Side-chain substitutions in a minibinder directed at TsaE

The starting design is a helical minibinder of 84 residues, set against the tRNA threonylcarbamoyladenosine biosynthesis protein TsaE.

Target sequence: MVSSRSSTHATRRSGSGAPVTTTLPDEVSNSAAETERAGMHLGERLRAGDVVLLTGELGAGKTTYVRGVAQGAGSKAPVASPTFQLVRLYPGRVQLAHIDLYRVENSSELRDLGLEELAQQGAVVVEWGERLAVDDAARIEFEHLGGDRRLIRTIRDLSHR

Starting design: MSEEELLEEFREIFEELFEKGSPLLILAELGDFIEDAPPEFRESLADALEEMAEEARKTRGFSESSLRLIRESARDIREERRSQ

In silico complex, binder last:
């Protein structure tokens, strides 16, 4: 049975008999600005110890999303061009470590890199994180939908609060 | 601040971070140091980063994968020096 729901006039009455949905919402972004705003909403929720794994093809919006995440985490640092670094730290309300694993070939390199130490200092967001097995990590998948449209799917949300 | 003074501070920070055993922390903090430094010193700082990582690999148990990633970062720094 299809629940035709999303109507904004559907001011739900408390206590209706409708089943409780457990589906996390997908977001469709129509621009880089919308993708960045979606990242900002996640960033506002980050706390020290949070790990977020981003997956998706090249050009699917992951880096633009991270720019928003840094803003939401309270970064005071100016937006910078891509750098020579594998990892970039953004101080703020919570420190955000942005890691890009595109070049990393195997998981043993990650153990040597000290990911755990970064997670103790703040929040960590990882591009190309599909090879990581981090318990309780949030996982967000990105798909290119053509043109400027991107699908942003929360596969697993932040594990605490 | 002179190049020599920058290099001395850079080396002190590397040693401090190396004691923590975190190559990601080394790259993050020293990458920021290099980015904030005058652009004409970036090549010297990249050379210092690579030299210290190589010595740490030889004598103090720094892993080969950590060294490789630091070498890649140093190369990227050198390639951008003329535009910064």
């Amino acid at each position: 049975m299809v629940s035709s729901r999303s109507s904004t006039h559907a001011t739900r009455r408390s206590g209706s008999g409708a089943p409780v949905t457990t589906t996390l919402p997908d977001e469709v972004s129509n621009s880089a600005a919308e993708t960045e705003r979606a990242g900002m909403h996640l960033g506002e929720r980050l706390r020290a110890g949070d790990v977020v794994l981003l997956t998706g093809e090249l050009g699917a919006g992951k880096t633009t999303y991270v720019r928003g995440v840094a803003q939401g985490a309270g970064s005071k640092a100016p937006v910078a061009s891509p750098t020579f670094q594998l990892v970039r730290l953004y101080p703020g309300r919570v420190q955000l470590a942005h890691i890009d694993l595109y070049r990393v070939e195997n998981s043993s390199e990650l153990r040597d890199l000290g990911l755990e130490e970064l997670a103790q200092q703040g929040a960590v967001v990882v591009e190309w994180g599909e090879r990581l097995a981090v318990d309780d990590a949030a996982r967000i998948e990105f798909e290119h939908l053509g043109g400027d449209r991107r699908l942003i799917r929360t596969i697993r949300d932040l594990s605490h609060r | 601040m002179s190049e020599e003074e920058l290099l001395e501070e850079f080396r002190e920070i590397f040693e401090e971070l190396f004691e923590k055993g975190s190559p990601l922390l080394i790259l993050a903090e020293l990458g920021d140091f290099i980015e904030d430094a005058p652009p004409e010193f970036r090549e010297s700082l990249a050379d210092a980063l690579e030299e210290m990582a190589e010595e740490a690999r030889k004598t103090r148990g720094f892993s080969e994968s950590s060294l490789r990633l630091i070498r890649e970062s140093a190369r990227d720094i050198r390639e951008e020096r003329r535009s910064q």

Every structure and every judgment of binding here comes from computation, not measurement.

From binder helix 2, Leu24, Leu27 and Ala28 cover a nonpolar target patch that includes Leu86, Val87, Leu89 and Leu113, while Ile34 meets target Phe84. Helix 4 lays Leu69 and Ile77 on the same surface and directs polar side chains toward target Arg103, Glu109 and Asp112. Each step modifies the baseline, meaning the best design so far, and is compared with it.

1. R68K exchanges a helix 4 arginine that forms a salt bridge with target Glu109. The substitution is predicted to be tolerated, leaving the baseline unchanged. Lysine keeps the bridge, which suggests that either positive side chain serves.

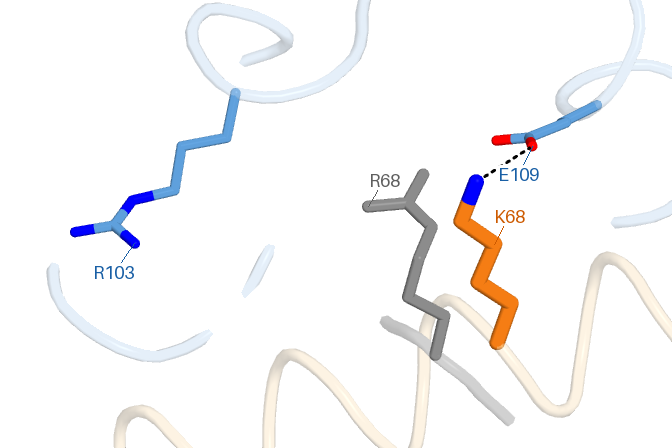
R68K beside target Arg103 and Glu109, with the old side chain gray, the new one orange and target residues blue. Each close-up shows one of several predicted models, with close polar atoms joined by dashes; some don't hold up in repeat predictions, and the text doesn't count them.

2. L27M replaces a helix 2 leucine resting on target Leu86. It is computed to be neutral and is not retained. Methionine meets the same residue, apparently offering an equivalent nonpolar surface.

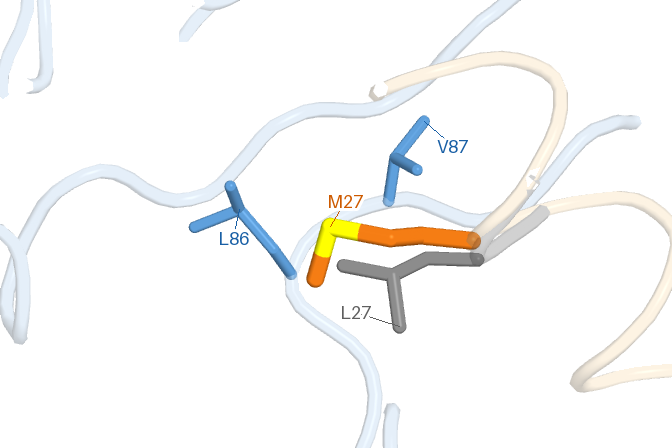
L27M with target Leu86 and Val87.

3. E80K reverses the charge of a helix 4 residue that only grazes target Phe84. Predicted binding is about the same, so the baseline stands. Lysine contacts target Thr83 and Phe84 and hydrogen-bonds to the former, but binder Ser65 loses its bond to target Asp112, perhaps offsetting the gain.

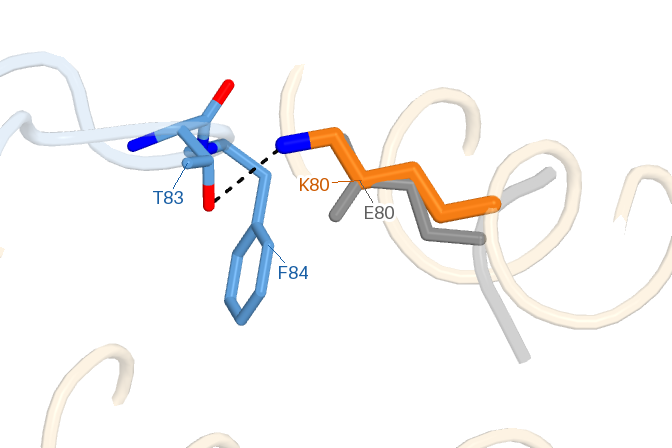
E80K near target Thr83 and Phe84, with the old binder superposed on the new pose.

4. E35N alters the helix 2 glutamate paired with target Arg88. The change is predicted to be tolerated but is not adopted. Asparagine lies against target Phe84 and hydrogen-bonds to Gln85, plausibly compensating for the lost salt bridge.

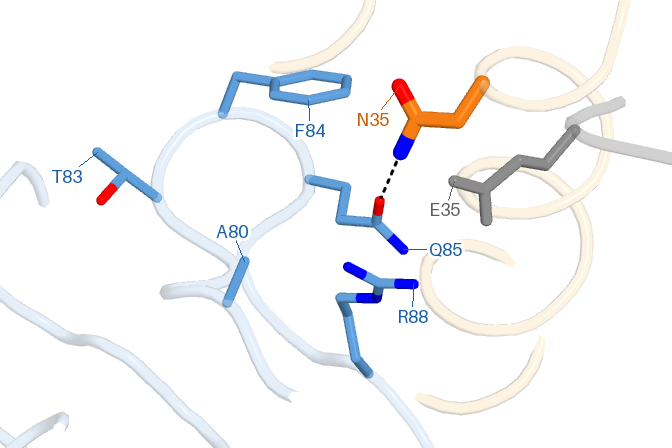
E35N with target Phe84, Gln85 and Arg88.

5. R42W places tryptophan in helix 3, where arginine has no persistent target contact. It is predicted to be advantageous and enters the baseline. Tryptophan also lacks a persistent contact, although binder Ser22 now hydrogen-bonds to target Glu117 and binder Leu24 reaches target Ile99. The effect may be indirect, as contacts at the site do not explain it.

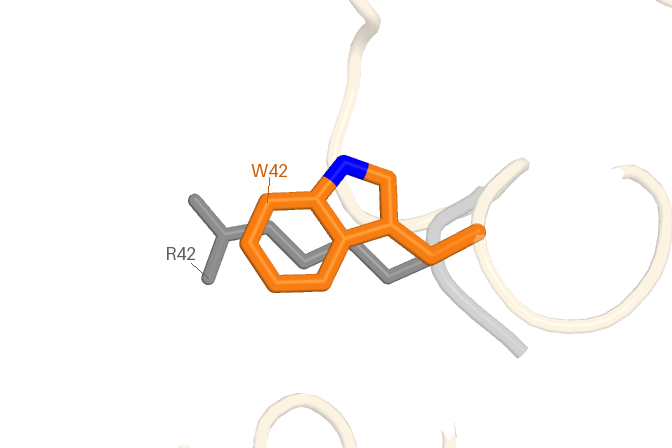
R42W, with no target residue near enough to draw.

6. L24F enlarges a helix 2 leucine seated among target Leu86, Val87, Ile99, Leu113, Leu115 and Leu118. The variant is predicted to bind worse, and leucine stays. Phenylalanine keeps these neighbors and adds target Gly114, but hydrogen bonds disappear from binder Ser22 to target Leu113 and from binder Ser63 and Ser65 to target Asp112. The bulkier ring may disturb the fit along this target loop.

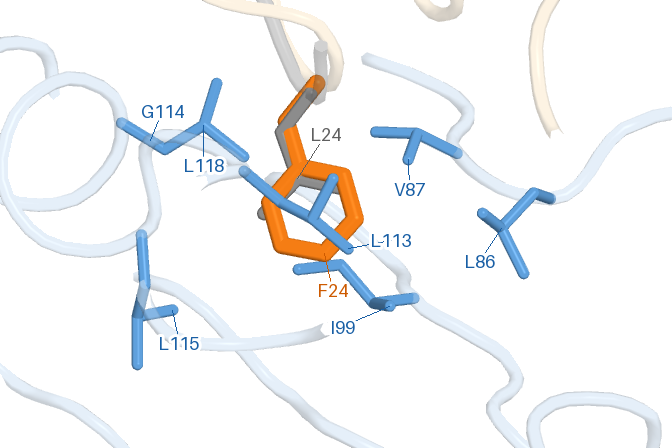
L24F among target Leu86, Val87, Ile99, Leu113, Leu115 and Leu118.

7. D76L replaces a helix 4 aspartate that touches target Phe84 and forms a salt bridge with Arg103. It is predicted to boost binding greatly and is carried forward. Leucine contacts target Phe84, Leu86 and Arg103, and the binder shifts, bringing its Leu25 against target Glu117 and Leu118. A nonpolar side chain probably suits this site because partly burying a carboxylate costs more than the bridge repays.

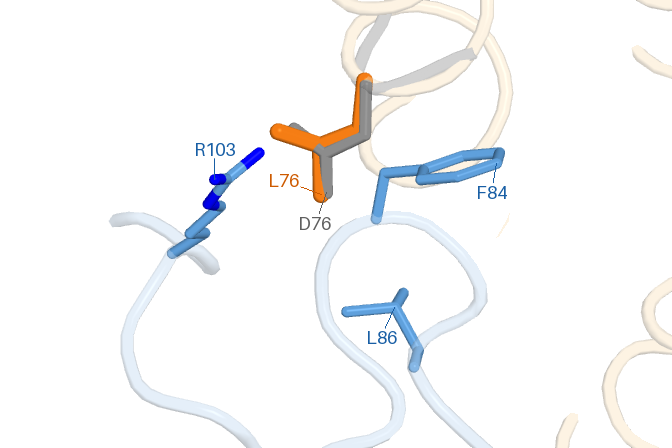
D76L with target Phe84, Leu86 and Arg103, the old binder overlaid on the new pose.

8. R60G, S65D and E72F are made together. Arg60 in helix 3 has no lasting target contact; in helix 4, Ser65 meets target Leu110 and Arg111, and Glu72 meets target Val104 and the Glu105 backbone. The combination is computed to be strongly unfavorable and is discarded. Asp65 touches target Glu109 and approaches the like-charged Asp112, while Phe72 turns to target Leu86 and Arg103. Repulsion, lost backbone bonds or a helix loosened by glycine could each contribute.

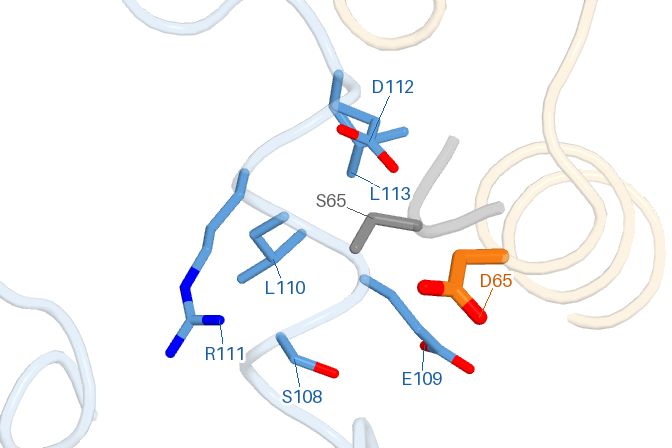
S65D beside the target segment from Ser108 to Leu113.

9. P23A, S65D and S73W are combined. Pro23 in helix 2 rests on target Leu113, Ser65 bonds to the target Arg111 backbone, and Ser73 in helix 4 scarcely reaches target Leu86. This design is predicted to bind better and becomes the baseline. Ala23 forms a backbone hydrogen bond with target Leu113, Asp65 bonds to the backbone of target Arg111 and Asp112, and Trp73 covers target Phe84 and Leu86 while bonding to the Phe84 backbone. Any of these could help, and none is isolated. Aspartate at binder position 65 evidently sits differently depending on its companions.

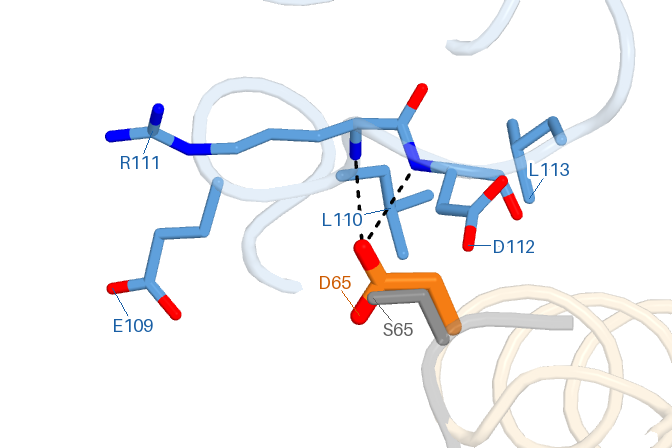
S65D with target Leu110, Arg111 and Asp112.

10. I70V shortens a helix 4 residue with no regular target partner. It is predicted to diminish binding and is rejected. Valine has no such partner either, yet binder Ala23 and Leu24 lose their backbone bonds to target Leu113. Isoleucine may support the internal packing that positions helix 2.

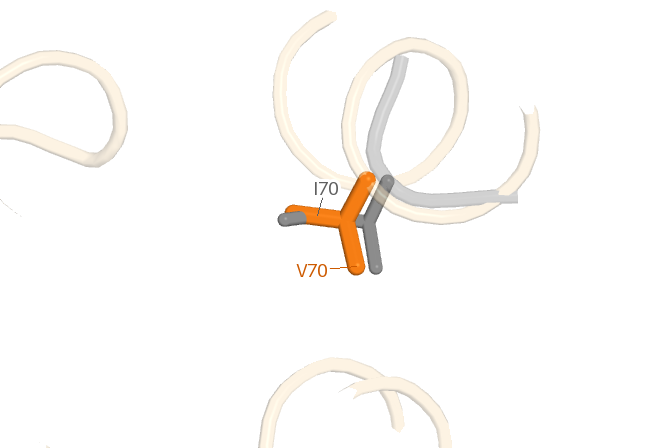
I70V, with no target residue in drawing range.

11. L30G, E35A and E72V change Leu30 in helix 2, which lacks a stable target contact, Glu35, now bonded to target Gln85, and Glu72, beside target Val104 and Glu105. The set is predicted to be severely damaging and is dropped. Ala35 disengages, Val72 meets target Leu86, and the binder shifts, separating its Leu24 from target Ile99. Glycine may destabilize helix 2, although this step cannot separate the three effects.

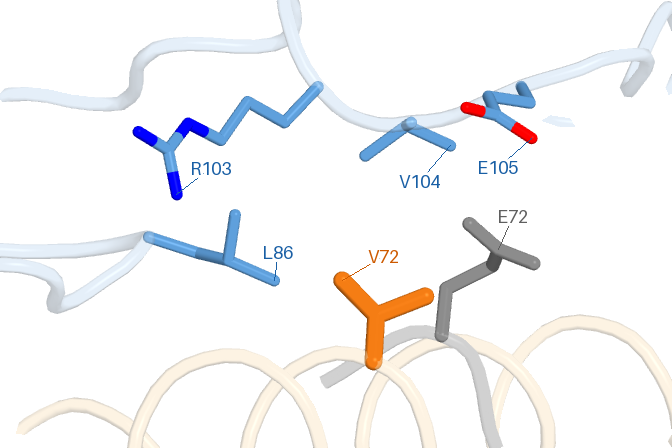
E72V with target Leu86, Arg103, Val104 and Glu105.

12. L27T, A28D and E79Y replace Leu27, on target Leu86 and Val87, Ala28, on target Val87 and Leu89, and Glu79 in helix 4, paired with target Arg103. The variant is predicted to bind far worse and is set aside. It cannot be placed reliably on the target, so its contacts are unknown. Polar groups facing the nonpolar patch are a plausible cause, as is the lost salt bridge.

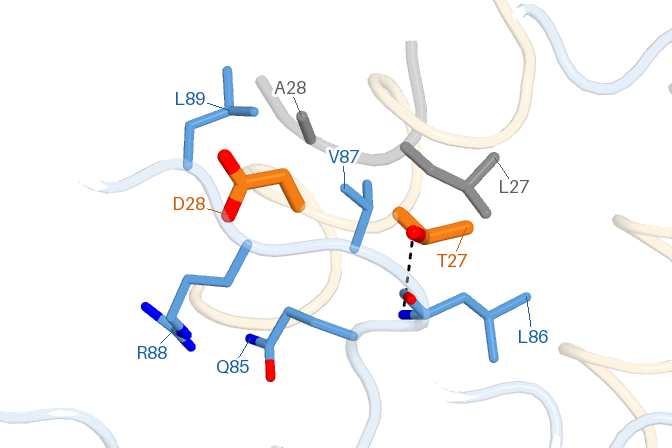
L27T and A28D with target Leu86, Val87 and Leu89.

13. E29H changes a helix 2 glutamate that just brushes target Leu89. It is computed to be unfavorable, so glutamate remains. Histidine makes no sustained contact; elsewhere, binder Leu25 leaves target Leu118 while binder Arg75 gains a salt bridge to target Glu105. Such mixed changes offer no clear explanation.

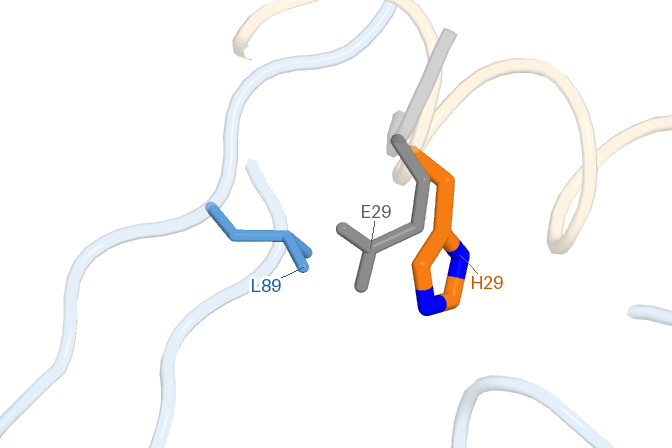
E29H beside target Leu89.

14. E35A, S66A and E72V replace residues that hydrogen-bond, respectively, to target Gln85 and the backbones of Asp112 and Glu105. Together they are predicted to be tolerated, without displacing the baseline. Ala35 touches target Pro82, Ala66 in helix 4 skims target Asp112 and Leu113, and Val72 rests on target Val104. The lost bonds appear dispensable or compensated, which points to L30G as the likely liability in step 11.

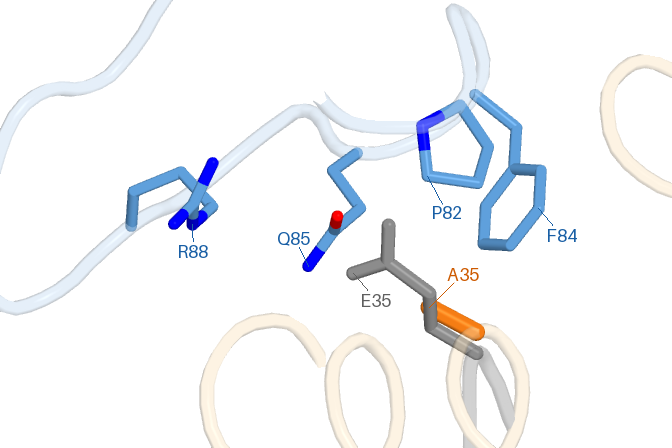
E35A with target Pro82, Phe84, Gln85 and Arg88.

15. A37S adds a hydroxyl to a binder loop residue that does not engage the target. It is computed to be neutral and is not kept. Serine likewise finds no target partner, which probably accounts for the indifference.

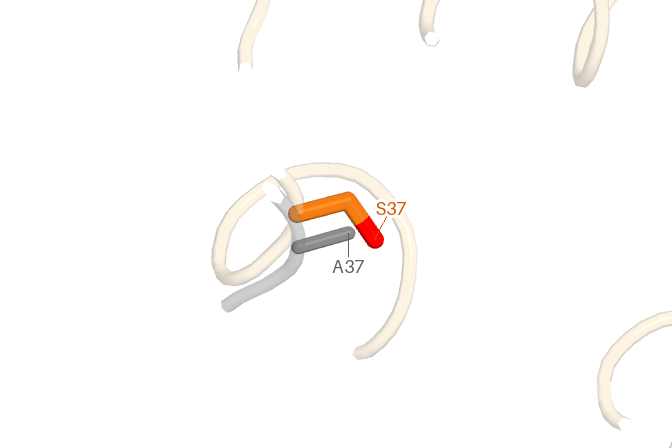
A37S, with no target residue close enough to show.

16. M52L exchanges a helix 3 methionine with no consistent target contact. Predicted binding is essentially unchanged, and the baseline holds. Leucine also stays off the target and presumably fills a similar role in the fold.

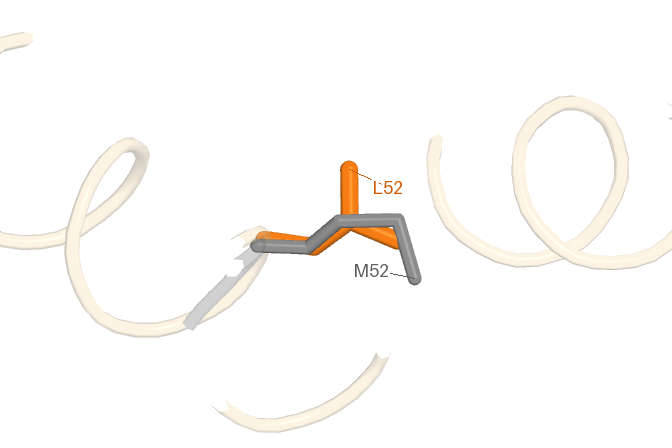
M52L, with no target residue nearby to display.

The best design is that of step 9, which carries P23A, R42W, S65D, S73W and D76L. Its interface is modelled with confidence, and it is predicted to bind far better than the starting design.

Final design: MSEEELLEEFREIFEELFEKGSALLILAELGDFIEDAPPEFWESLADALEEMAEEARKTRGFSEDSLRLIREWARLIREERRSQ

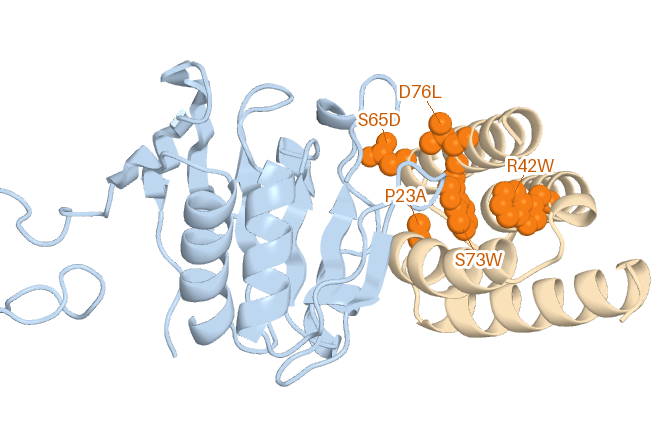
The final complex, with the target pale blue, the binder pale orange and side chains that differ from the start as orange spheres.

The predictions favor nonpolar coverage of target Phe84 and Leu86. Leucine at binder position 76 has the clearest support, alongside Trp73, whose contribution is not isolated, and Trp42, which reaches target Phe84 in the final model. On helix 2, they favor leucine over phenylalanine at 24 and accept leucine or methionine at 27, next to a small nonpolar residue at 28. The target loop from Arg111 to Gly114 is held largely through its backbone, by hydrogen bonds from binder positions 22 to 24 and short polar residues at 63 and 65.

Binder positions 35, 68 and 80 accept alternatives, so an individual salt bridge appears less important than the nonpolar fit. The predictions disfavor histidine at 29, a shorter side chain at 70 and, on the evidence of combined substitutions, polar residues at 27 and 28 and glycine within helices, even where the position does not touch the target.